# Nanobody substitutions at a helical surface of Vibrio cystathionine beta-lyase

Target, cystathionine beta-lyase from Vibrio (possibly a single domain): MGRNWIFAEQKGREMRLDAEANAFKDSAPVAVTPPFFSHDATLQSYFNKGWKSVSLCEIRLHIGLTHIDEEQDLLSKIRRFRECLSQSLR

Starting nanobody: QVQLVETGGGLVQPGGSLKLSCAASGSISSFSFVGWYRQAPGKQRELVATMSSAGNTGSEDSVKGRFTISRDNAKNTVYLQMNSLKPEDTAVYYCNALRILRGLSDYWGQGTQVTVSS

Structure prediction before any mutation:
């Protein structure tokens, strides 16, 4: 797999998590369609793969980490994440 | 791929101390979390202590004040300083590194045995 393809996929995941965190803060929905990334169709395809690969469990953990909660500790957030993964079966 | 190798386990008397090390084959500074789990015989693996990329830490209630997680990004190494050890701390200790933002990656070491017994 080329370095550009790996970068595009990683960027898709990063942008999805950022979009979900911003949407949570603004109480807004995240668009279903992945955003534009590249005129190169192959790079856009890898970006889309990354965007779509982000699970609900990962979104919940990311949002929880970006919103400090004085009544919850870090262990509780990670335990919930791992419980979510074991239940989702994908 | 990142490999994690734990060292520093062993036999120690109650009240003693050990420092566990987890050497990573690659950069650990990009991981969302690094941490230590333990598994005693017949029990499920449990999260003992963790550190976020921002340096925030958390530890299980039964080890608070006794165990301290730290890391050295230049050496790609995570540590667990374990003080005032008790027989109930006897377990295999596993290093874990979790990356989320650049792809979900969940790396585990093979473990190091800690035995607290007189």
């Amino acid at each position: 797999m080329g370095r550009n393809w790996i970068f595009a996929e990683q960027k898709g995941r990063e942008m999805r998590l950022d979009a979900e965190a911003n949407a949570f803060k603004d109480s807004a929905p995240v668009a279903v369609t992945p955003p534009f990334f590249s005129h190169d169709a192959t790079l856009q395809s890898y970006f889309n793969k990354g965007w779509k690969s982000v699970s609900l469990c990962e979104i919940r953990l990311h949002i929880g980490l970006t919103h400090i909660d004085e009544e919850q500790d870090l262990l509780s957030k990670i335990r919930r994440f791992r419980e979510c993964l074991s239940q989702s079966l994908r | 791929q990142v490999q994690l190798v734990e060292t520093g386990g062993g036999l120690v008397q109650p009240g003693g101390s050990l420092k566990l090390s987890c050497a990573a084959s690659g950069s650990i500074s990009s991981f969302s979390f690094v941490g230590w789990y333990r598994q005693a015989p017949g029990k499920q693996r449990e999260l003992v202590a963790t550190m976020s990329s921002a340096g925030n830490t958390g530890s299980e209630d039964s080890v608070k004040g006794r165990f301290t997680i730290s890391r050295d990004n230049a050496k790609n190494t995570v540590y667990l300083q374990m003080n005032s050890l008790k027989p109930e701390d006897t377990a295999v200790y596993y290093c874990n590194a979790l990356r989320i933002l650049r792809g979900l990656s969940d790396y585990w070491g093979q473990g190091t045995q800690v035995t607290v017994s007189s």

The site is mostly helical. Binder F33, L47 and T50 cover a hydrophobic patch around target L74, L75 and I78. CDR3 reaches target Q10, R13, E58, L61 and F81, while binder Y37, N96 and D106 make polar contacts with target R82. Numbering is sequential along each chain and follows no antibody scheme.

All structures are predicted, and every binding outcome is computed from them, not measured. Each variant is built on, and compared with, the working design, the best found up to that point.

## CDR3 and the edge of CDR2

N96S+L104N alters two CDR3 residues: N96 hydrogen-bonds to target R82, and L104 rests on target F81. Placed in the starting design, the pair shifts predicted binding unfavorably, and no reliable pose emerges. Serine may be too short to reach the arginine, and asparagine is a poor partner for an aromatic ring, but the two effects cannot be separated.

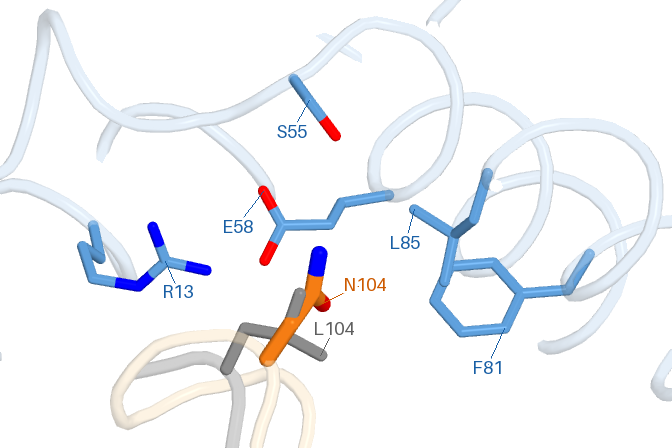
L104N near target R13, E58, F81 and L85, with the old side chain in gray, the new one in orange and target residues in blue. In every panel, a dashed line is a polar contact in that particular model; only those that persist from model to model count as bonds in the text.

G58A+R99G changes a CDR2 glycine that grazes target L74 and L75, and a CDR3 arginine with no stable partner. The variant is predicted to benefit binding and becomes the working design. A58 packs against both leucines, and G99 lightly touches target F81. Binder L98 gains target I78 and R82, although binder L47 loses I78 and its backbone hydrogen bond to target R79. The added methyl plausibly fills a hydrophobic gap, but neither substitution is tested alone.

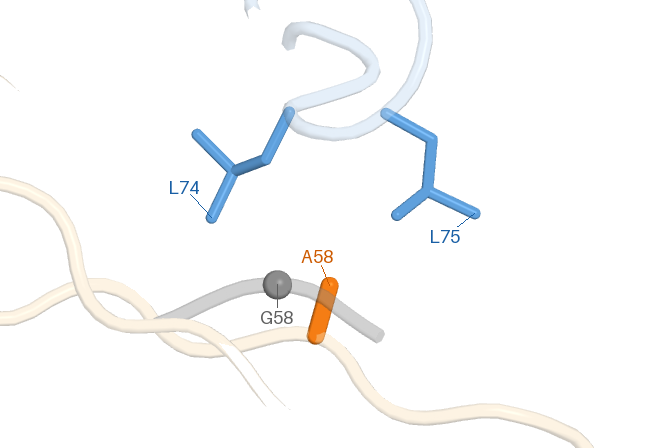
G58A beside target L74 and L75.

## CDR3 and CDR1 around target F81

N96Q+I100K lengthens the partner of target R82 and replaces an isoleucine that lies against target E58, L61, H62 and F81, its backbone bonded to target R13. The pair makes the nanobody bind far worse in the model, leaving its placement uncertain. Lysine may be costly in a partly hydrophobic slot, and glutamine may misplace the hydrogen-bonding amide.

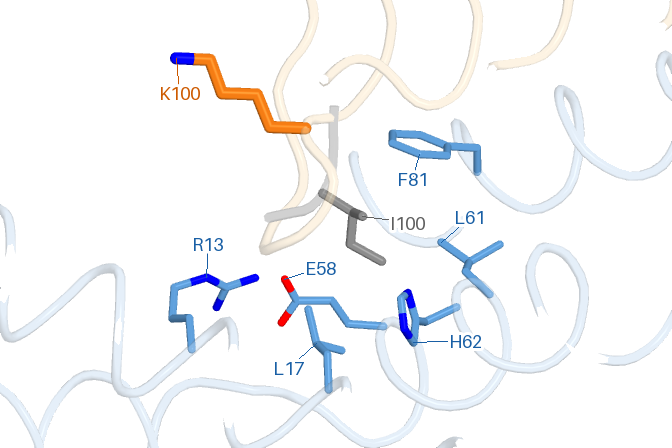
I100K, laid onto the earlier design's pose, among target R13, E58, L61, H62 and F81.

In G99P+L104A, the glycine only brushes target F81, whereas the leucine contacts target E58, F81, C84 and L85. The predicted consequence is greatly weakened binding, without a dependable pose. Alanine offers much less packing surface, and proline may restrict the loop's backbone.

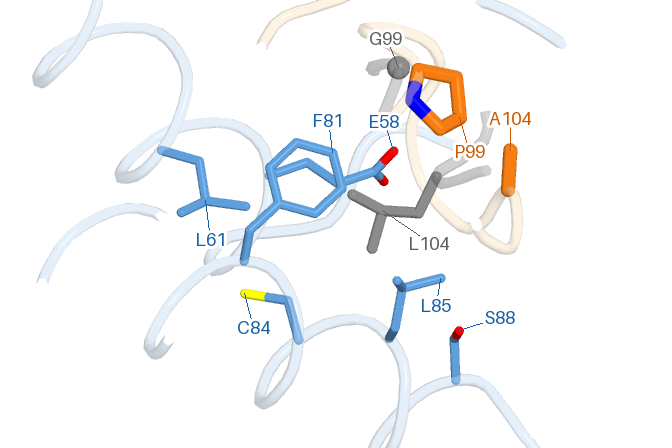
G99P+L104A, laid onto the earlier design's pose, near target E58, F81, C84 and L85.

G99R+S105P restores the original arginine and replaces a serine at the margin of target F81 and L85. Predicted binding suffers severely, and the complex is not confidently modelled. The starting design accommodates R99, which casts suspicion on the proline without isolating it.

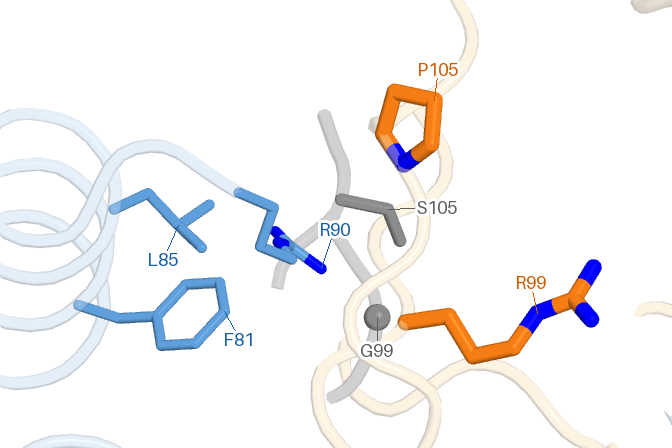
G99R+S105P with target F81, L85 and R90.

S32F+G103D enlarges two peripheral residues: S32 skims target L65 and F81, and G103 skims target R13 and E58. In the working design, they shift computed binding unfavorably. With no trustworthy pose, crowding by the new ring is only a guess at the cause.

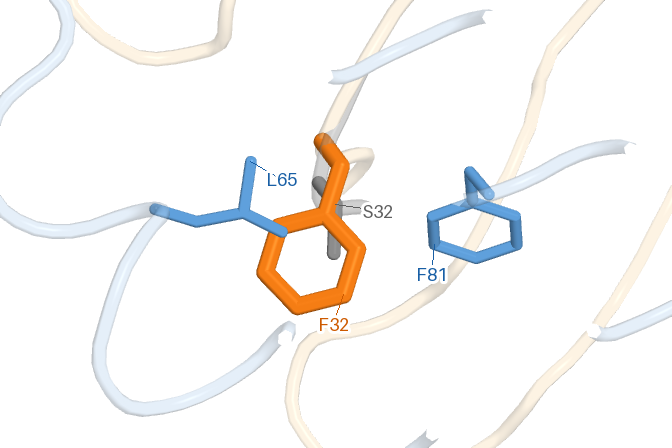
S32F near target L65 and F81.

L104P+S105A replaces the leucine lying against target E58, F81, C84 and L85, along with its lightly contacting neighbor. The pair is predicted to be detrimental. P104 makes only glancing contacts with target R13, E58, L85 and S88, A105 grazes L85, and binder L98 leaves target I78. Proline's compact ring probably cannot match the reach of leucine.

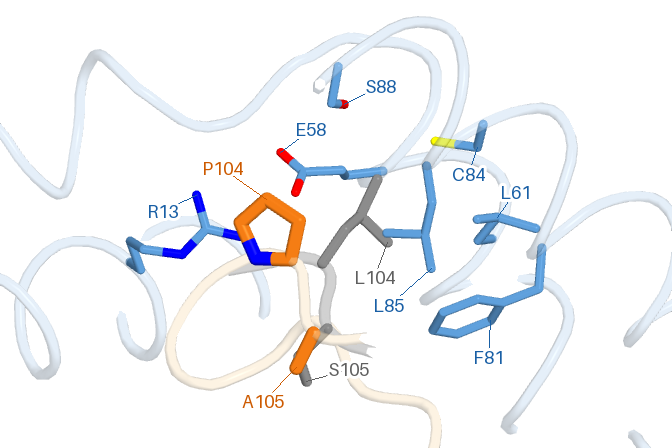
L104P+S105A near target R13, E58, F81, L85 and S88.

L101Y+L104E changes that same leucine and L101, whose backbone hydrogen-bonds to target R13. The modelled nanobody binds far worse and has no well-defined pose. A carboxylate at 104 would face hydrophobic residues and acidic target E58, a likely mismatch, though the tyrosine may also contribute.

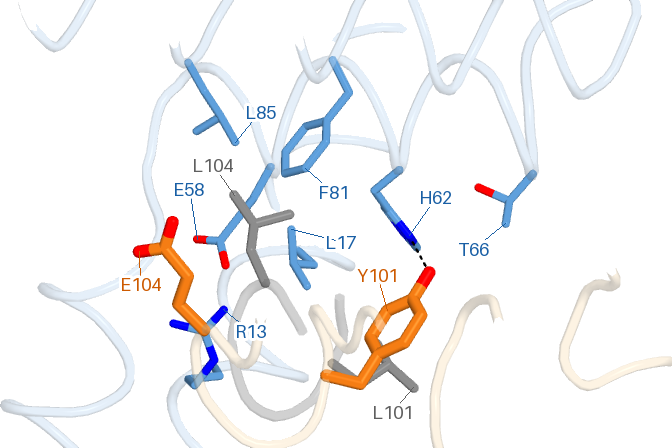
L101Y+L104E among target R13, L17, E58, H62, F81 and L85.

## CDR2 and the tip of CDR3

S52T+G103E alters a serine just touching target L74 and the glycine near target R13 and E58. The predicted result is strengthened binding, and both substitutions enter the working design. T52 packs on L74, presumably through its extra methyl, while E103 only brushes R13. Binder F33, Y37 and L47 gain packing on target L61, R82 and I78, respectively, as binder L98 gives up I78 and R82.

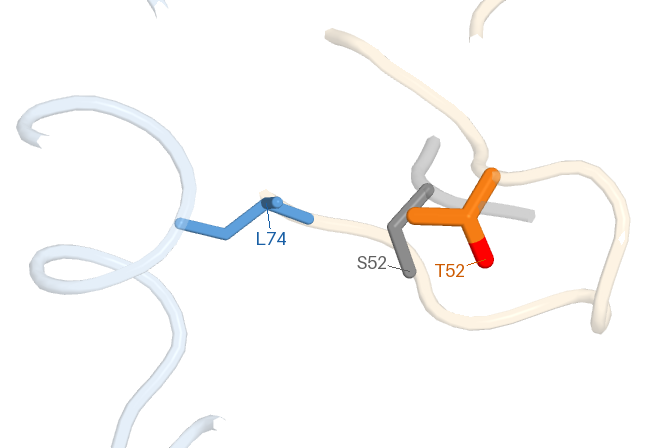
S52T beside target L74.

E103G reverts only the glutamate, which has a faint contact with target R13. Computed binding suffers, so E103 appears to contribute in its own right and is retained. Glycine grazes R13 too, so direct contacts do not explain the difference. Binder R102 loses target E14, and binder L104 trades target E58 for F81, suggesting that E103 helps position the loop.

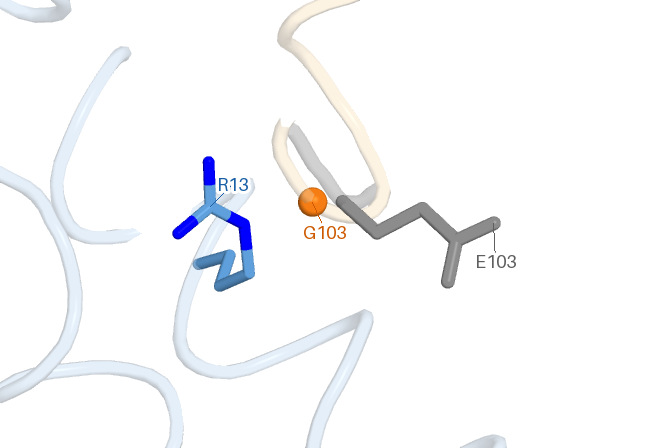
E103G next to target R13.

T57S trims a CDR2 residue at the fringe of target E71 and L74. It leaves predicted binding about where it was and is not adopted. Serine makes the same light contacts, so the threonine methyl seems to matter little.

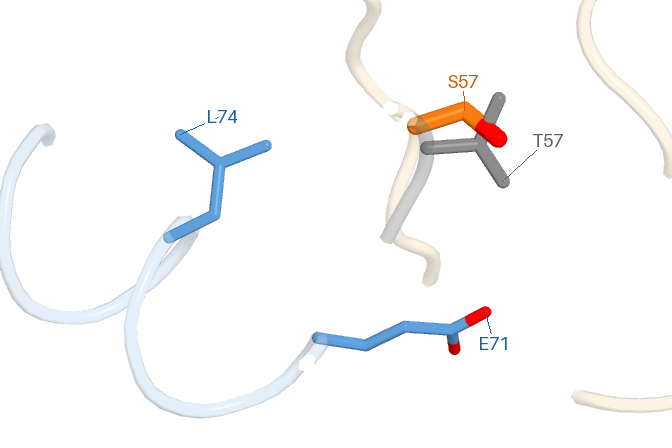
T57S near target E71 and L74.

R102S+E103G repeats the reversion near target R13 and removes an arginine that packs on target Q10 and E14, with a backbone hydrogen bond to R13. The pair is expected to be highly detrimental to binding. S102 keeps only Q10, and binder L104 loses target E58. The decline is larger than for E103G alone, suggesting that the long, cationic side chain matters beside acidic E14.

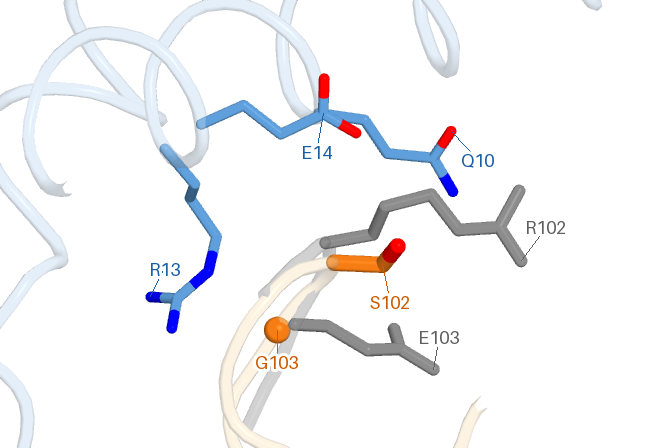
R102S+E103G with target Q10, R13 and E14.

R102P+L104P replaces the same arginine and the leucine, which now packs on target E58. These substitutions make the nanobody bind worse in the prediction. P102 preserves Q10 and the R13 hydrogen bond but loses E14, while P104 moves onto target R13 and L89. Binder L98 and I100 gain contacts, but binder L47 loses target L75 and I78, and T50 loses target L74. A stiffened loop may pull the binder off the hydrophobic patch.

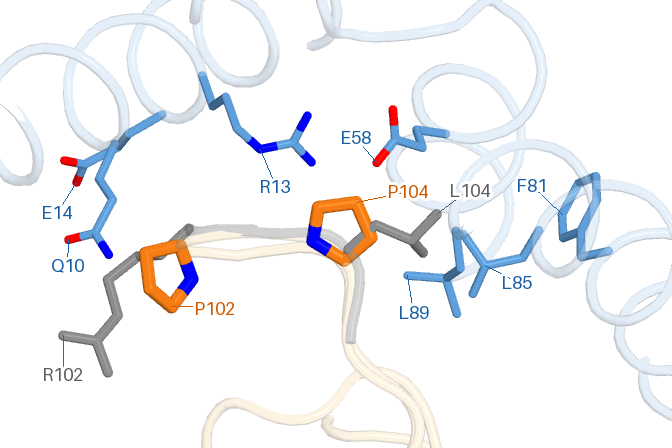
R102P+L104P near target Q10, R13, E14, E58 and L89.

## The target surface from L61 to I78, and R13

T52K lengthens and charges the residue resting on target L74. The modelled consequence is weakened binding. Lysine still packs on L74, but binder A58 loses target E71, binder D61 loses a hydrogen bond to target Q72, and binder K64 loses a salt bridge to E71. The longer chain may displace this edge of the interface.

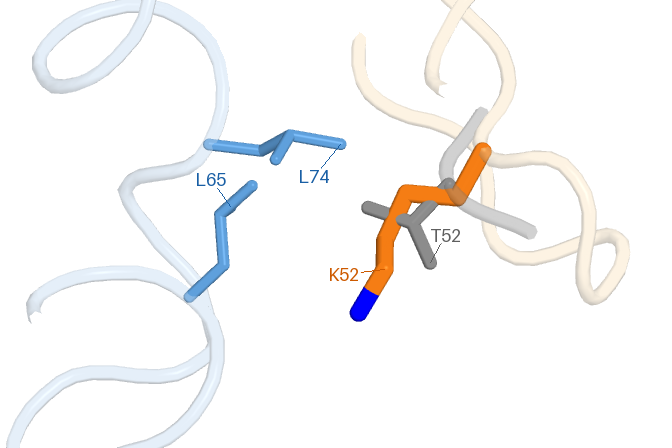
T52K near target L65 and L74.

S59D+L101N changes two residues that hydrogen-bond through their backbones, to target Q72 and R13 respectively. Predicted binding is essentially unaffected, and the working design stays as it is. Both bonds disappear: D59 sits near the like charge of target E71, and N101 loosely touches target Q10, R13, E14, L17 and H62. New packing of binder I100 on target E58 may compensate, but the contacts do not clearly explain the tolerance.

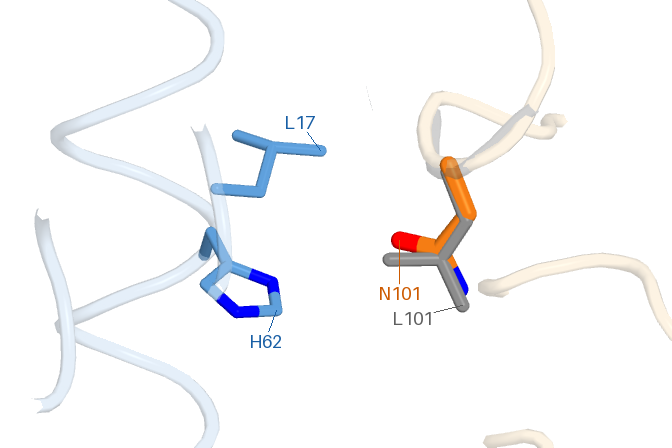
L101N near target L17 and H62.

I100R+L101R replaces two residues whose backbones bond to target R13, with I100 also packing on target L61 and H62. Placed in the working design, the pair shifts predicted binding sharply for the worse. Neither arginine finds a stable partner. Binder R102 moves to target D18 and H62, and binder F33, Y37 and L47 each lose a packing contact. Three consecutive arginines near target R13 may be repelled, and the isoleucine's hydrophobic packing is gone.

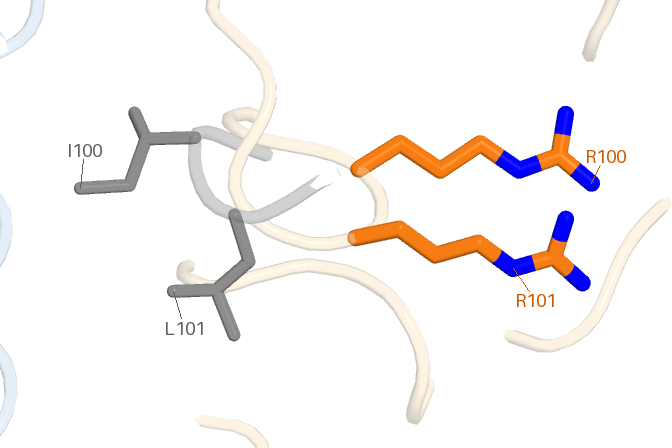
I100R+L101R, with the old binder laid onto the new pose and no target residue close enough to be drawn.

F33V shrinks a CDR1 residue that packs on target L61, L65, L74 and I78. It is predicted to benefit binding and is carried forward. Valine keeps only L65 and I78, while binder N56 gains target I68. The smaller hydrophobic group may let CDR2 settle closer, so a side chain that touches more is not necessarily a better fit.

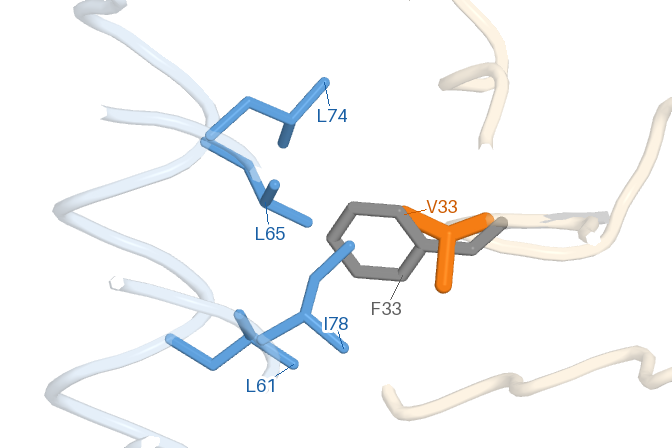
F33V among target L61, L65, L74 and I78.

## The complete interface

The best design overall carries F33V+S52T+G58A+R99G+G103E. It is predicted to bind far better than the starting nanobody, with a confidently modelled interface.

Final nanobody: QVQLVETGGGLVQPGGSLKLSCAASGSISSFSVVGWYRQAPGKQRELVATMTSAGNTASEDSVKGRFTISRDNAKNTVYLQMNSLKPEDTAVYYCNALGILRELSDYWGQGTQVTVSS

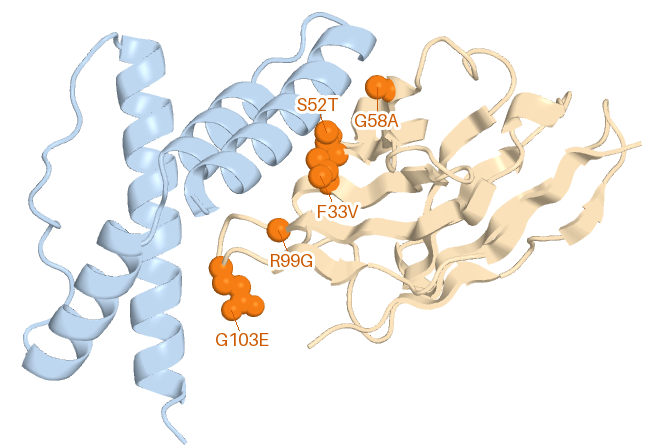
The final complex, with the target in pale blue, the binder in pale orange and side chains that differ from the start as orange spheres.

The predictions favor compact, uncharged side chains over target L65, L74, L75 and I78: binder V33, T52 and A58, alongside L47 and T50. They favor hydrophobic CDR3 residues, with I100 on target L61 and H62, L98 on target F81, and leucine at 104. Polar contacts complete the modelled interface. Binder Y37, N96 and D106 engage target R82, binder K64 and R102 form salt bridges with target E71 and E14, and the backbones of I100 and R102 bond to target R13. Glutamate is preferred to glycine at binder position 103, while 57, 59 and 101 tolerate some change.

The predictions disfavor lysine at binder position 52. They also argue against positive charge at 100, replacing N96, R102 or L104, and proline in CDR3, although these warnings rest on paired substitutions.